Interviewer: The target is the probable GTP-binding protein EngB from Francisella tularensis subsp. holarctica: MNYSKAKYIMGAAKVSQLPEDTGVEVAFAGRSNAGKSSALNTLTDQKGLARVSKTPGRTQLINLFDLGNNNRLVDLPGYGYAKVSESIKRQWQSEMENYLTSRKCLNGIVLLVDSRHELKEFDSLMIEMAISFDLNLHILLTKADKLNNKERAQANRMIESFLKTFVSTDKISYQLFSSLTKMGLDKFKEKLDTWYQ

The starting design is a 79-residue minibinder: MDNIEYYIKFFSEHRPGGFQTIIEFFRKVRKGEIDAEEIKRLIEALAKRFAETDDPDHKRILTRMIRQLIEIAEEKEKQ

Structure prediction before any mutation:
């Protein structure tokens, strides 16, 4: 796959507004400031790609990028950070859950987790959702350039320990990643290539 | 009051959505709060509902749930 050809298609507030449910989609998810924007820019070698999703009016949308051959990169809105009413939070959460469970062309989720922190409740929830609905999930332990070898081992053990609490995690994988140094970029592309058509 | 009866009712009527209830259920299973007999009762109820529903999204969700529950039941019996 040539990820540098990524081109913005649209933003959708609801799953019902998405294009025809065919081909392959891979979704990017993460808490605010987990490094999703930097990872998208690094993956696509486009400094401004994530800025398209952060344009005013698009930050709450499901933003789609074309990769050719009926493949799409889906930039999900950040969650668990915005200061909004509880009803707006529930509506947003409901649409994200609907996307993850009903979108048939969704073939994988990339979850951005800041490697310097413990798993947050949202990170655990996303992993549990992927396992519960038999979805492929790949965890990027981001900002690994800020960790020494001991801390990198601790980040890996954190994920390993959490996954050991489940009966089966065959579709769950993880790696260290740094947008700054491009640590793990080739491995990440190889993983994504197994999900796209 | 029976925890499993609540989940049998919830999953038998389930449509897309209700994600938090599904996650809560599997967390309880992992904590040992739902035993193997209760899991078998749920599998049987979901299989009946699978045969009854014409909704393809409902069938897909039921298939995923049943597969996971069978794996869990088999693991508990090996212990």
């Amino acid at each position: 796959m040539n990820y540098s050809k990524a081109k913005y298609i649209m933003g959708a507030a609801k799953v019902s507004q998405l294009p025809e449910d065919t081909g392959v989609e891979v979704a990017f998810a993460g808490r605010s400031n987990a490094g999703k924007s930097s990872a998208l820019n690094t993956l696509t070698d486009q400094k401004g790609l994530a800025r398209v999703s952060k344009t005013p009016g698009r930050t709450q949308l499901i933003n789609l990028f074309d990769l050719g051959n009926n493949n799409r990169l889906v930039d999900l809105p950040g969650y668990g950070y915005a200061k909004v009413s509880e009803s707006i939070k529930r509506q947003w959460q409901s649409e994200m859950e609907n996307y993850l469970t009903s979108r048939k062309c969704l073939n994988g989720i990339v979850l951005l987790v800041d490697s310097r922190h413990e798993l947050k409740e949202f990170d655990s929830l996303m992993i549990e959702m992927a396992i519960s609905f038999d979805l492929n999930l790949h965890i990027l332990l981001t900002k690994a350039d800020k960790l020494n070898n001991k801390e990198r081992a601790q980040a890996n053990r954190m994920i390993e320990s959490f996954l050991k609490t489940f009966v089966s995690t065959d579709k769950i994988s993880y790696q260290l990643f740094s947008s700054l140094t491009k640590m793990g970029l080739d491995k990440f592309k190889e993983k994504l290539d197994t999900w796209y058509q | 009051m029976d925890n499993i009866e609540y989940y049998i009712k919830f999953f038998s009527e389930h449509r897309p959505g209700g994600f938090q209830t599904i996650i809560e259920f599997f967390r309880k299973v992992r904590k040992g709060e739902i035993d193997a007999e209760e899991i078998k009762r749920l599998i049987e109820a979901l299989a009946k509902r699978f045969a009854e529903t014409d909704d393809p999204d409902h069938k897909r969700i039921l298939t995923r749930m049943i597969r996971q529950l069978i794996e869990i039941a088999e693991e508990k019996e090996k212990q």

How does it sit?

Designer: Every structure and outcome here is a model's prediction, plausible but unmeasured. The binder presents helices 2 and 4. On helix 2, Phe19, Ile22, Ile23 and Phe26 cover a patch including the target's Met129, Ser132 and Phe133, while Arg27 and Arg30 pair with target Glu128. On helix 4, Asp57 and Arg67 form salt bridges to target Lys104 and Asp134, and Arg60, Arg64 and Gln68 hydrogen-bond to the target's backbone.

Interviewer: Each trial mutates the best design so far, the parent. Does R30H do anything to predicted binding?

Designer: Yes, it weakens it. Arg30 pairs with target Glu128 and lies against Phe166. The shorter, mostly neutral histidine probably cannot keep that salt bridge, and the variant has no reliable placement. The parent stays.

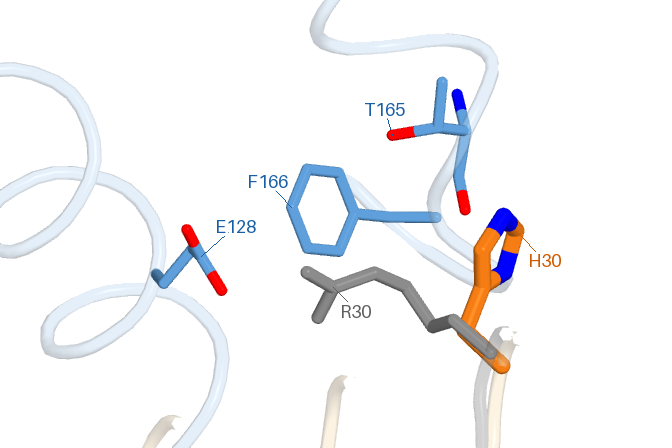
R30H near target Glu128, Thr165 and Phe166, with the old side chain gray, the new one orange and target residues blue. Throughout, dashed lines are the polar contacts of just the one model drawn; only those that persist from model to model count as bonds in the text.

Interviewer: Is the variant with I23L, R30H and R60H predicted to improve on the parent?

Designer: Yes, an improvement, and it becomes the parent. Leu23 keeps target Glu128 and Met129 but leaves Leu125. His30 gives up the salt bridge, touches target Phe166 and Val167, and hydrogen-bonds to Val167's backbone. Position 60 trades its bond to target Thr101 for contact with Lys104. Binder Arg64 gains target Leu106 and Leu135, while Arg27 loses its salt bridge to Glu121. No single mutation can take the credit, and since R30H alone does worse, its effect seems to depend on context.

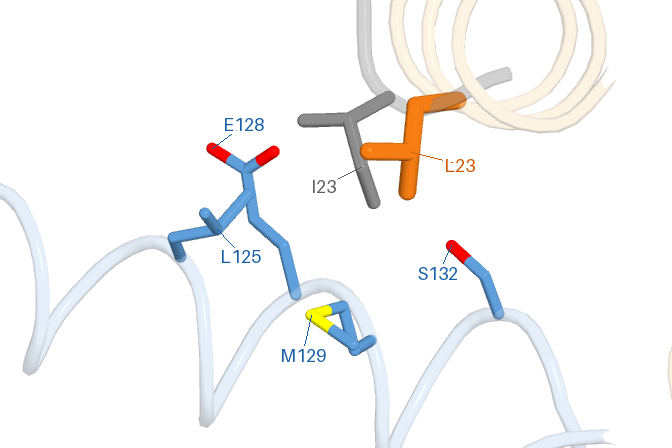
I23L with target Leu125, Glu128, Met129 and Ser132.

Interviewer: Is it correct that R67Q outperforms the parent in predicted binding?

Designer: Incorrect; it underperforms, and its position becomes uncertain. Arg67 only grazes target Asp134, so direct contact explains little, though a positive charge may help beside that acid.

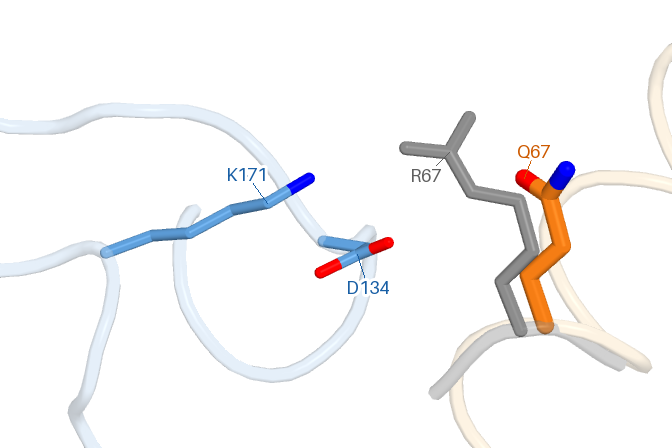
R67Q with target Asp134 and Lys171.

Interviewer: Does I61R push predicted affinity up or down?

Designer: Down. Ile61 just brushes target Thr101, and arginine finds no lasting partner. Binder Gln68 gains target Asp134, but Arg64 loses Phe133 and its bond to Leu106. The long, charged side chain may disturb that neighbour.

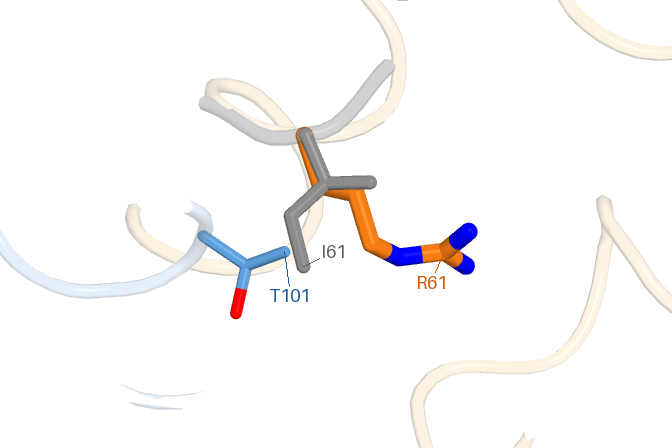
I61R with target Thr101.

Interviewer: Where does the variant with I61K, E71D and I72V land relative to the parent?

Designer: Far below it in the predictions, with no dependable pose. In the parent, Glu71 hydrogen-bonds to target Ser168 and sits near the acidic Asp134 and Asp170, while Ile72 rests on Val167. Both are shortened, and position 61 again takes a charge. Any of these could be responsible.

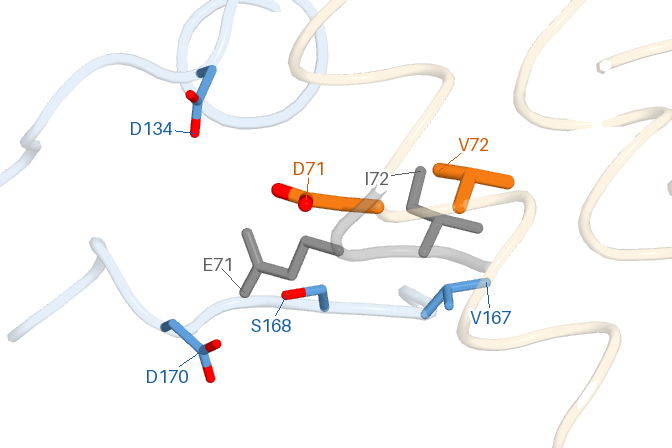
E71D and I72V with target Asp134, Val167, Ser168 and Asp170.

Interviewer: Is complex formation predicted to be favoured or disfavoured by F26Y?

Designer: Strongly disfavoured. Phe26 lies against target Ser132, and with tyrosine the model cannot settle on an arrangement. Perhaps the added hydroxyl has no room.

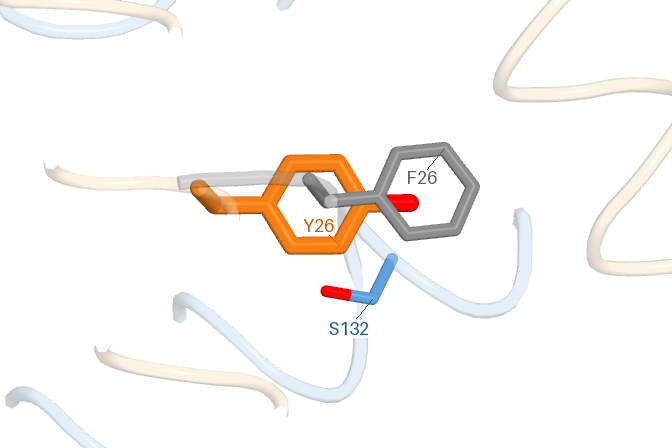
F26Y with target Ser132.

Interviewer: Does R64L change predicted binding at all?

Designer: Yes, it weakens it and leaves the docking in doubt. Arg64 runs along target Phe133 and Leu135 and hydrogen-bonds to the backbone of Leu106. Leucine offers a greasy surface but lacks the reach and the polar tip, which probably matter here.

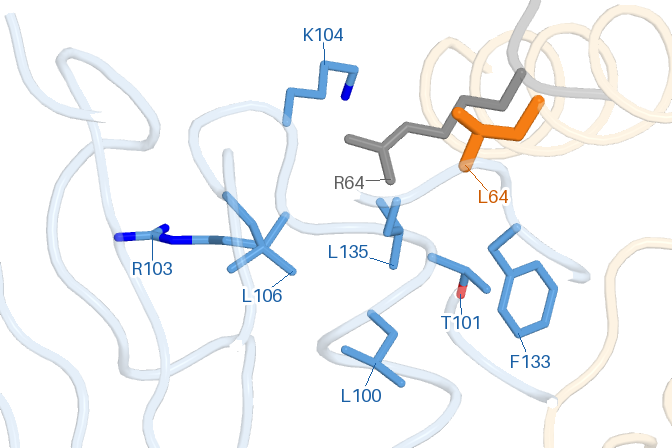
R64L with target Leu100, Thr101, Arg103, Lys104, Leu106, Phe133 and Leu135.

Interviewer: Are F19Q, L23W and E75D together predicted to be an improvement?

Designer: No, a large step backward, without a trustworthy pose. Phe19 spans target Glu97, Thr101, Met129 and Phe133, Leu23 meets Glu128 and Met129, and Glu75 touches Val167. Losing an aromatic ring, adding a bulky one and shortening the acid could each hurt, and this trial cannot separate them.

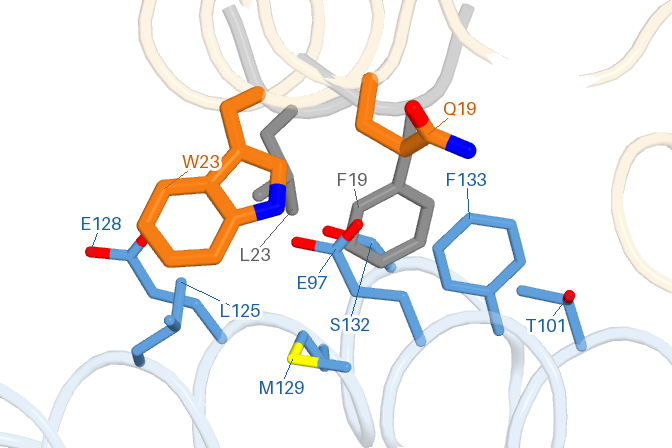
F19Q and L23W, laid onto the parent's pose, with target Glu97, Thr101, Leu125, Glu128, Met129, Ser132 and Phe133.

Interviewer: Would it be correct to expect H30V to outperform the parent?

Designer: Incorrect; it is predicted to underperform, and its placement is unclear. Valine's side chain cannot make His30's hydrogen bond to the backbone of target Val167, a likely cause.

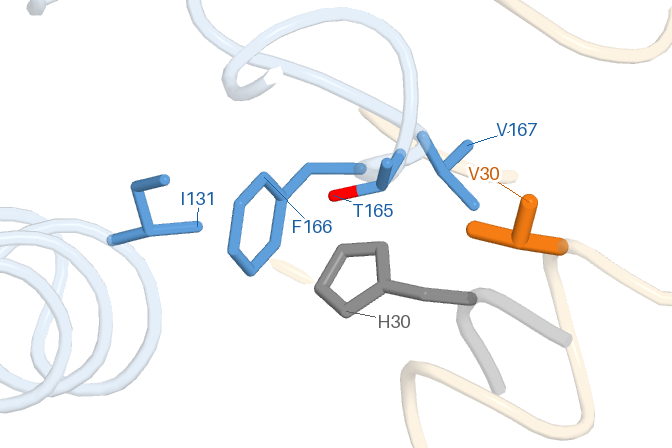
H30V with target Ile131, Thr165, Phe166 and Val167.

Interviewer: Which way does H30Y push predicted affinity?

Designer: Sharply down, with no convincing pose. Tyrosine keeps a ring, but it is larger and its polar group lies farther out. It probably cannot reproduce histidine's fit against target Phe166 and Val167.

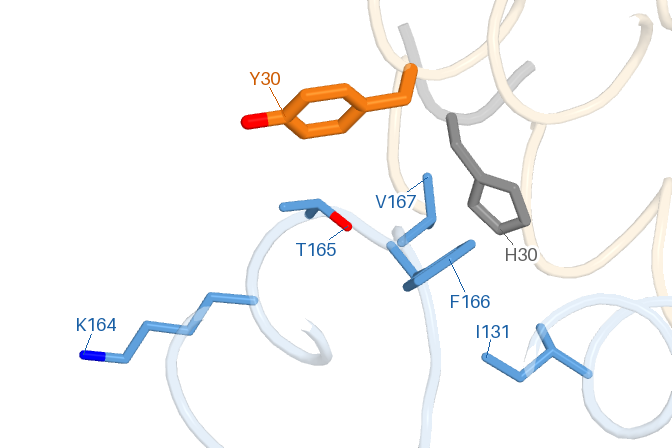
H30Y with target Ile131, Lys164, Thr165, Phe166 and Val167.

Interviewer: Where do the predictions put M65L relative to the parent?

Designer: Above it, so it is carried forward. Met65 has no consistent target contact, whereas Leu65 packs against target Phe133, and binder Gln68 gains contact with Ser132. The branched, less flexible leucine seems to complete the nonpolar surface around that ring.

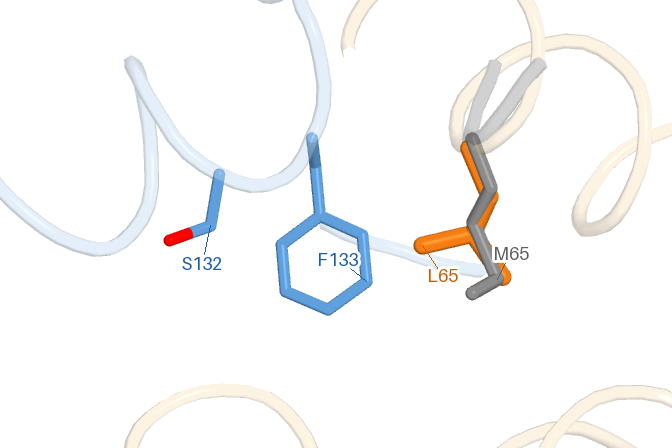
M65L with target Ser132 and Phe133.

Interviewer: Does Q20E favour or disfavour the modelled complex?

Designer: Neither; it is about the same, and the parent stays. Glutamine and glutamate both lack a stable target contact at this helix 2 position, so the charge apparently matters little.

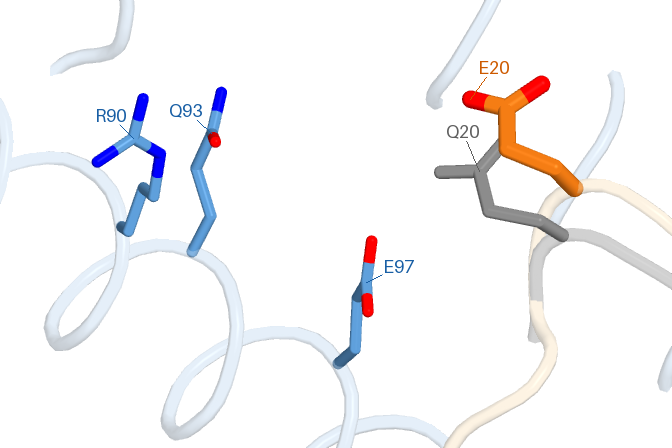
Q20E with target Arg90, Gln93 and Glu97.

Interviewer: With Leu65 in place, does H30V do anything to predicted binding?

Designer: Yes, it weakens it greatly, and the pose is again unreliable. The extra packing on helix 4 does not seem to replace His30's hold on target Phe166 and Val167.

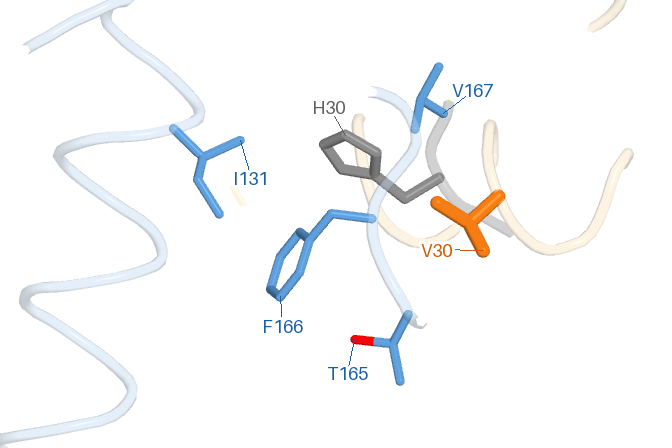
H30V with target Ile131, Thr165, Phe166 and Val167.

Interviewer: Is R64Y predicted to improve on the parent?

Designer: No, a large step backward, with no clear docking. A rigid ring probably cannot follow arginine's path past target Phe133 and Leu135 to the Leu106 backbone. As with leucine, a hydrophobic surface appears insufficient.

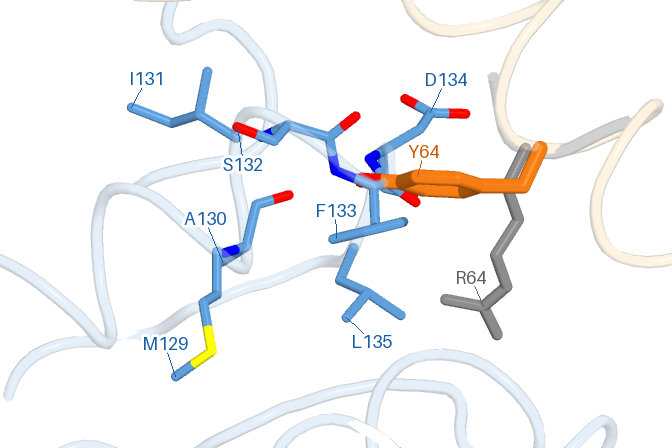
R64Y, laid onto the parent's pose, with target Met129, Ala130, Ile131, Ser132, Phe133, Asp134 and Leu135.

Interviewer: Is it correct that E75V outperforms the parent in predicted binding?

Designer: Correct, and it becomes the parent. Both side chains touch target Val167, but valine gives it a nonpolar partner in place of an acid. That plausibly explains the gain, even though binder Lys76 loses contact with Val167.

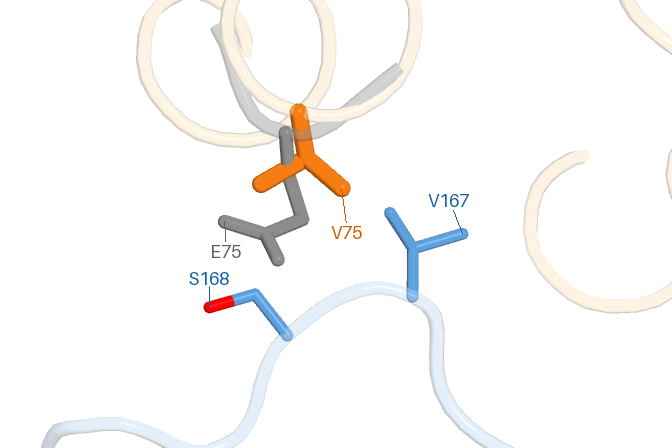
E75V with target Val167 and Ser168.

Interviewer: Does E71K move predicted affinity up or down?

Designer: Up, and it is kept. Glu71 hydrogen-bonds to target Ser168 but sits close to the like-charged Asp170. Lys71 gives up that bond and forms salt bridges with target Asp134 and Asp170. Matching these acids seems to outweigh being near the positive target Lys171.

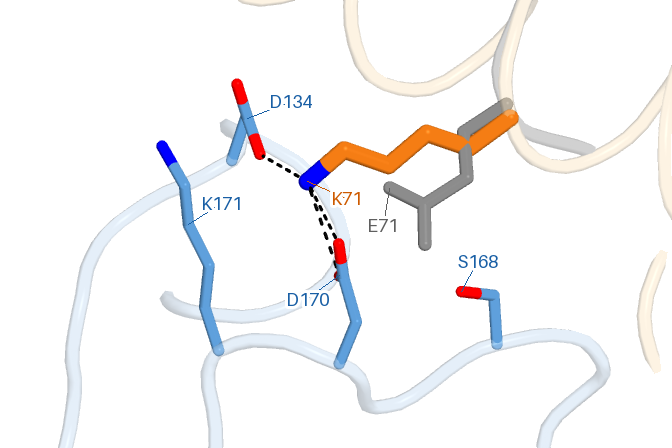
E71K with target Asp134, Ser168, Asp170 and Lys171.

Interviewer: Where does P56E land relative to the parent?

Designer: On par in the predictions, so it is not kept. Proline and glutamate both merely skim target Lys104, and no salt bridge forms. Binder Arg64 gains a bond to the backbone of target Phe133, with no evident benefit.

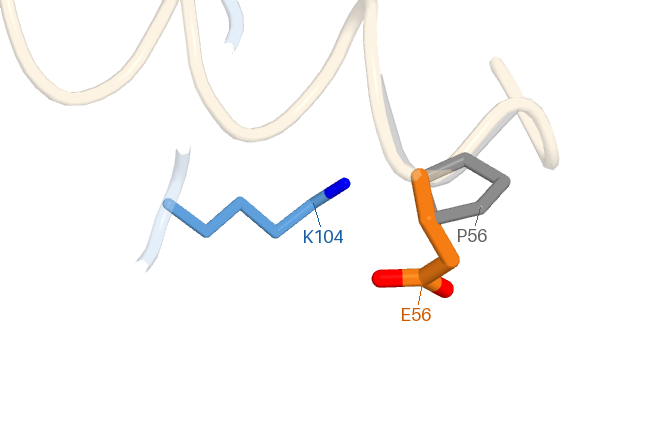
P56E with target Lys104.

Interviewer: Which design is best overall?

Designer: The one carrying I23L, R30H, R60H, M65L, E71K and E75V. It is predicted to bind far better than the start, with a confidently modelled interface. Its sequence is: MDNIEYYIKFFSEHRPGGFQTILEFFRKVHKGEIDAEEIKRLIEALAKRFAETDDPDHKHILTRLIRQLIKIAEVKEKQ

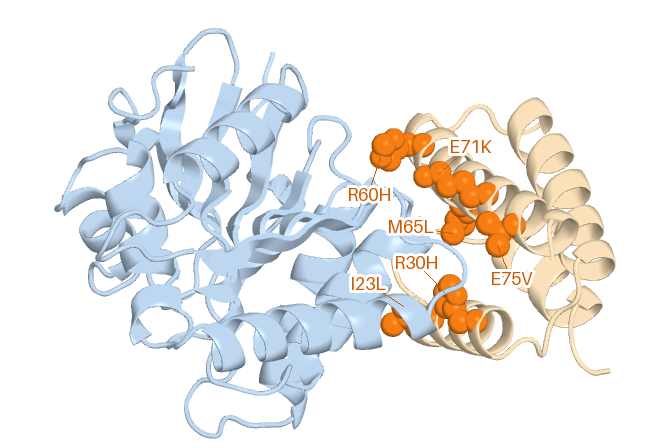
The whole final complex, with the target pale blue, the binder pale orange and side chains that differ from the start as orange spheres.

Interviewer: What does this target want from a binder?

Designer: The predictions favour nonpolar cover for target Phe133, from binder Phe19, Ile22 and Leu65, with Leu23 on Met129 and Phe26 on Ser132. Target Val167 suits nonpolar partners too, here Ile72 and Val75. Around these, the models favour polar side chains that reach the target's backbone: His30 to Val167, His60 to Thr101, Arg64 to Leu106 and Asp134, and Gln68 to Ile131. They also favour complementary charges, with Arg27 at target Glu128, Asp57 at Lys104, and Arg67 and Lys71 on the acidic patch of Asp134 and Asp170.

They argue against tyrosine at binder positions 26, 30 and 64, valine at 30, leucine at 64, glutamine at 67, arginine at 61, and acids at 71 and 75. Glutamate at 20 or 56 makes little difference. Histidine at 30 is favoured only alongside the changes at 23 and 60, so the predictions support carrying those three together.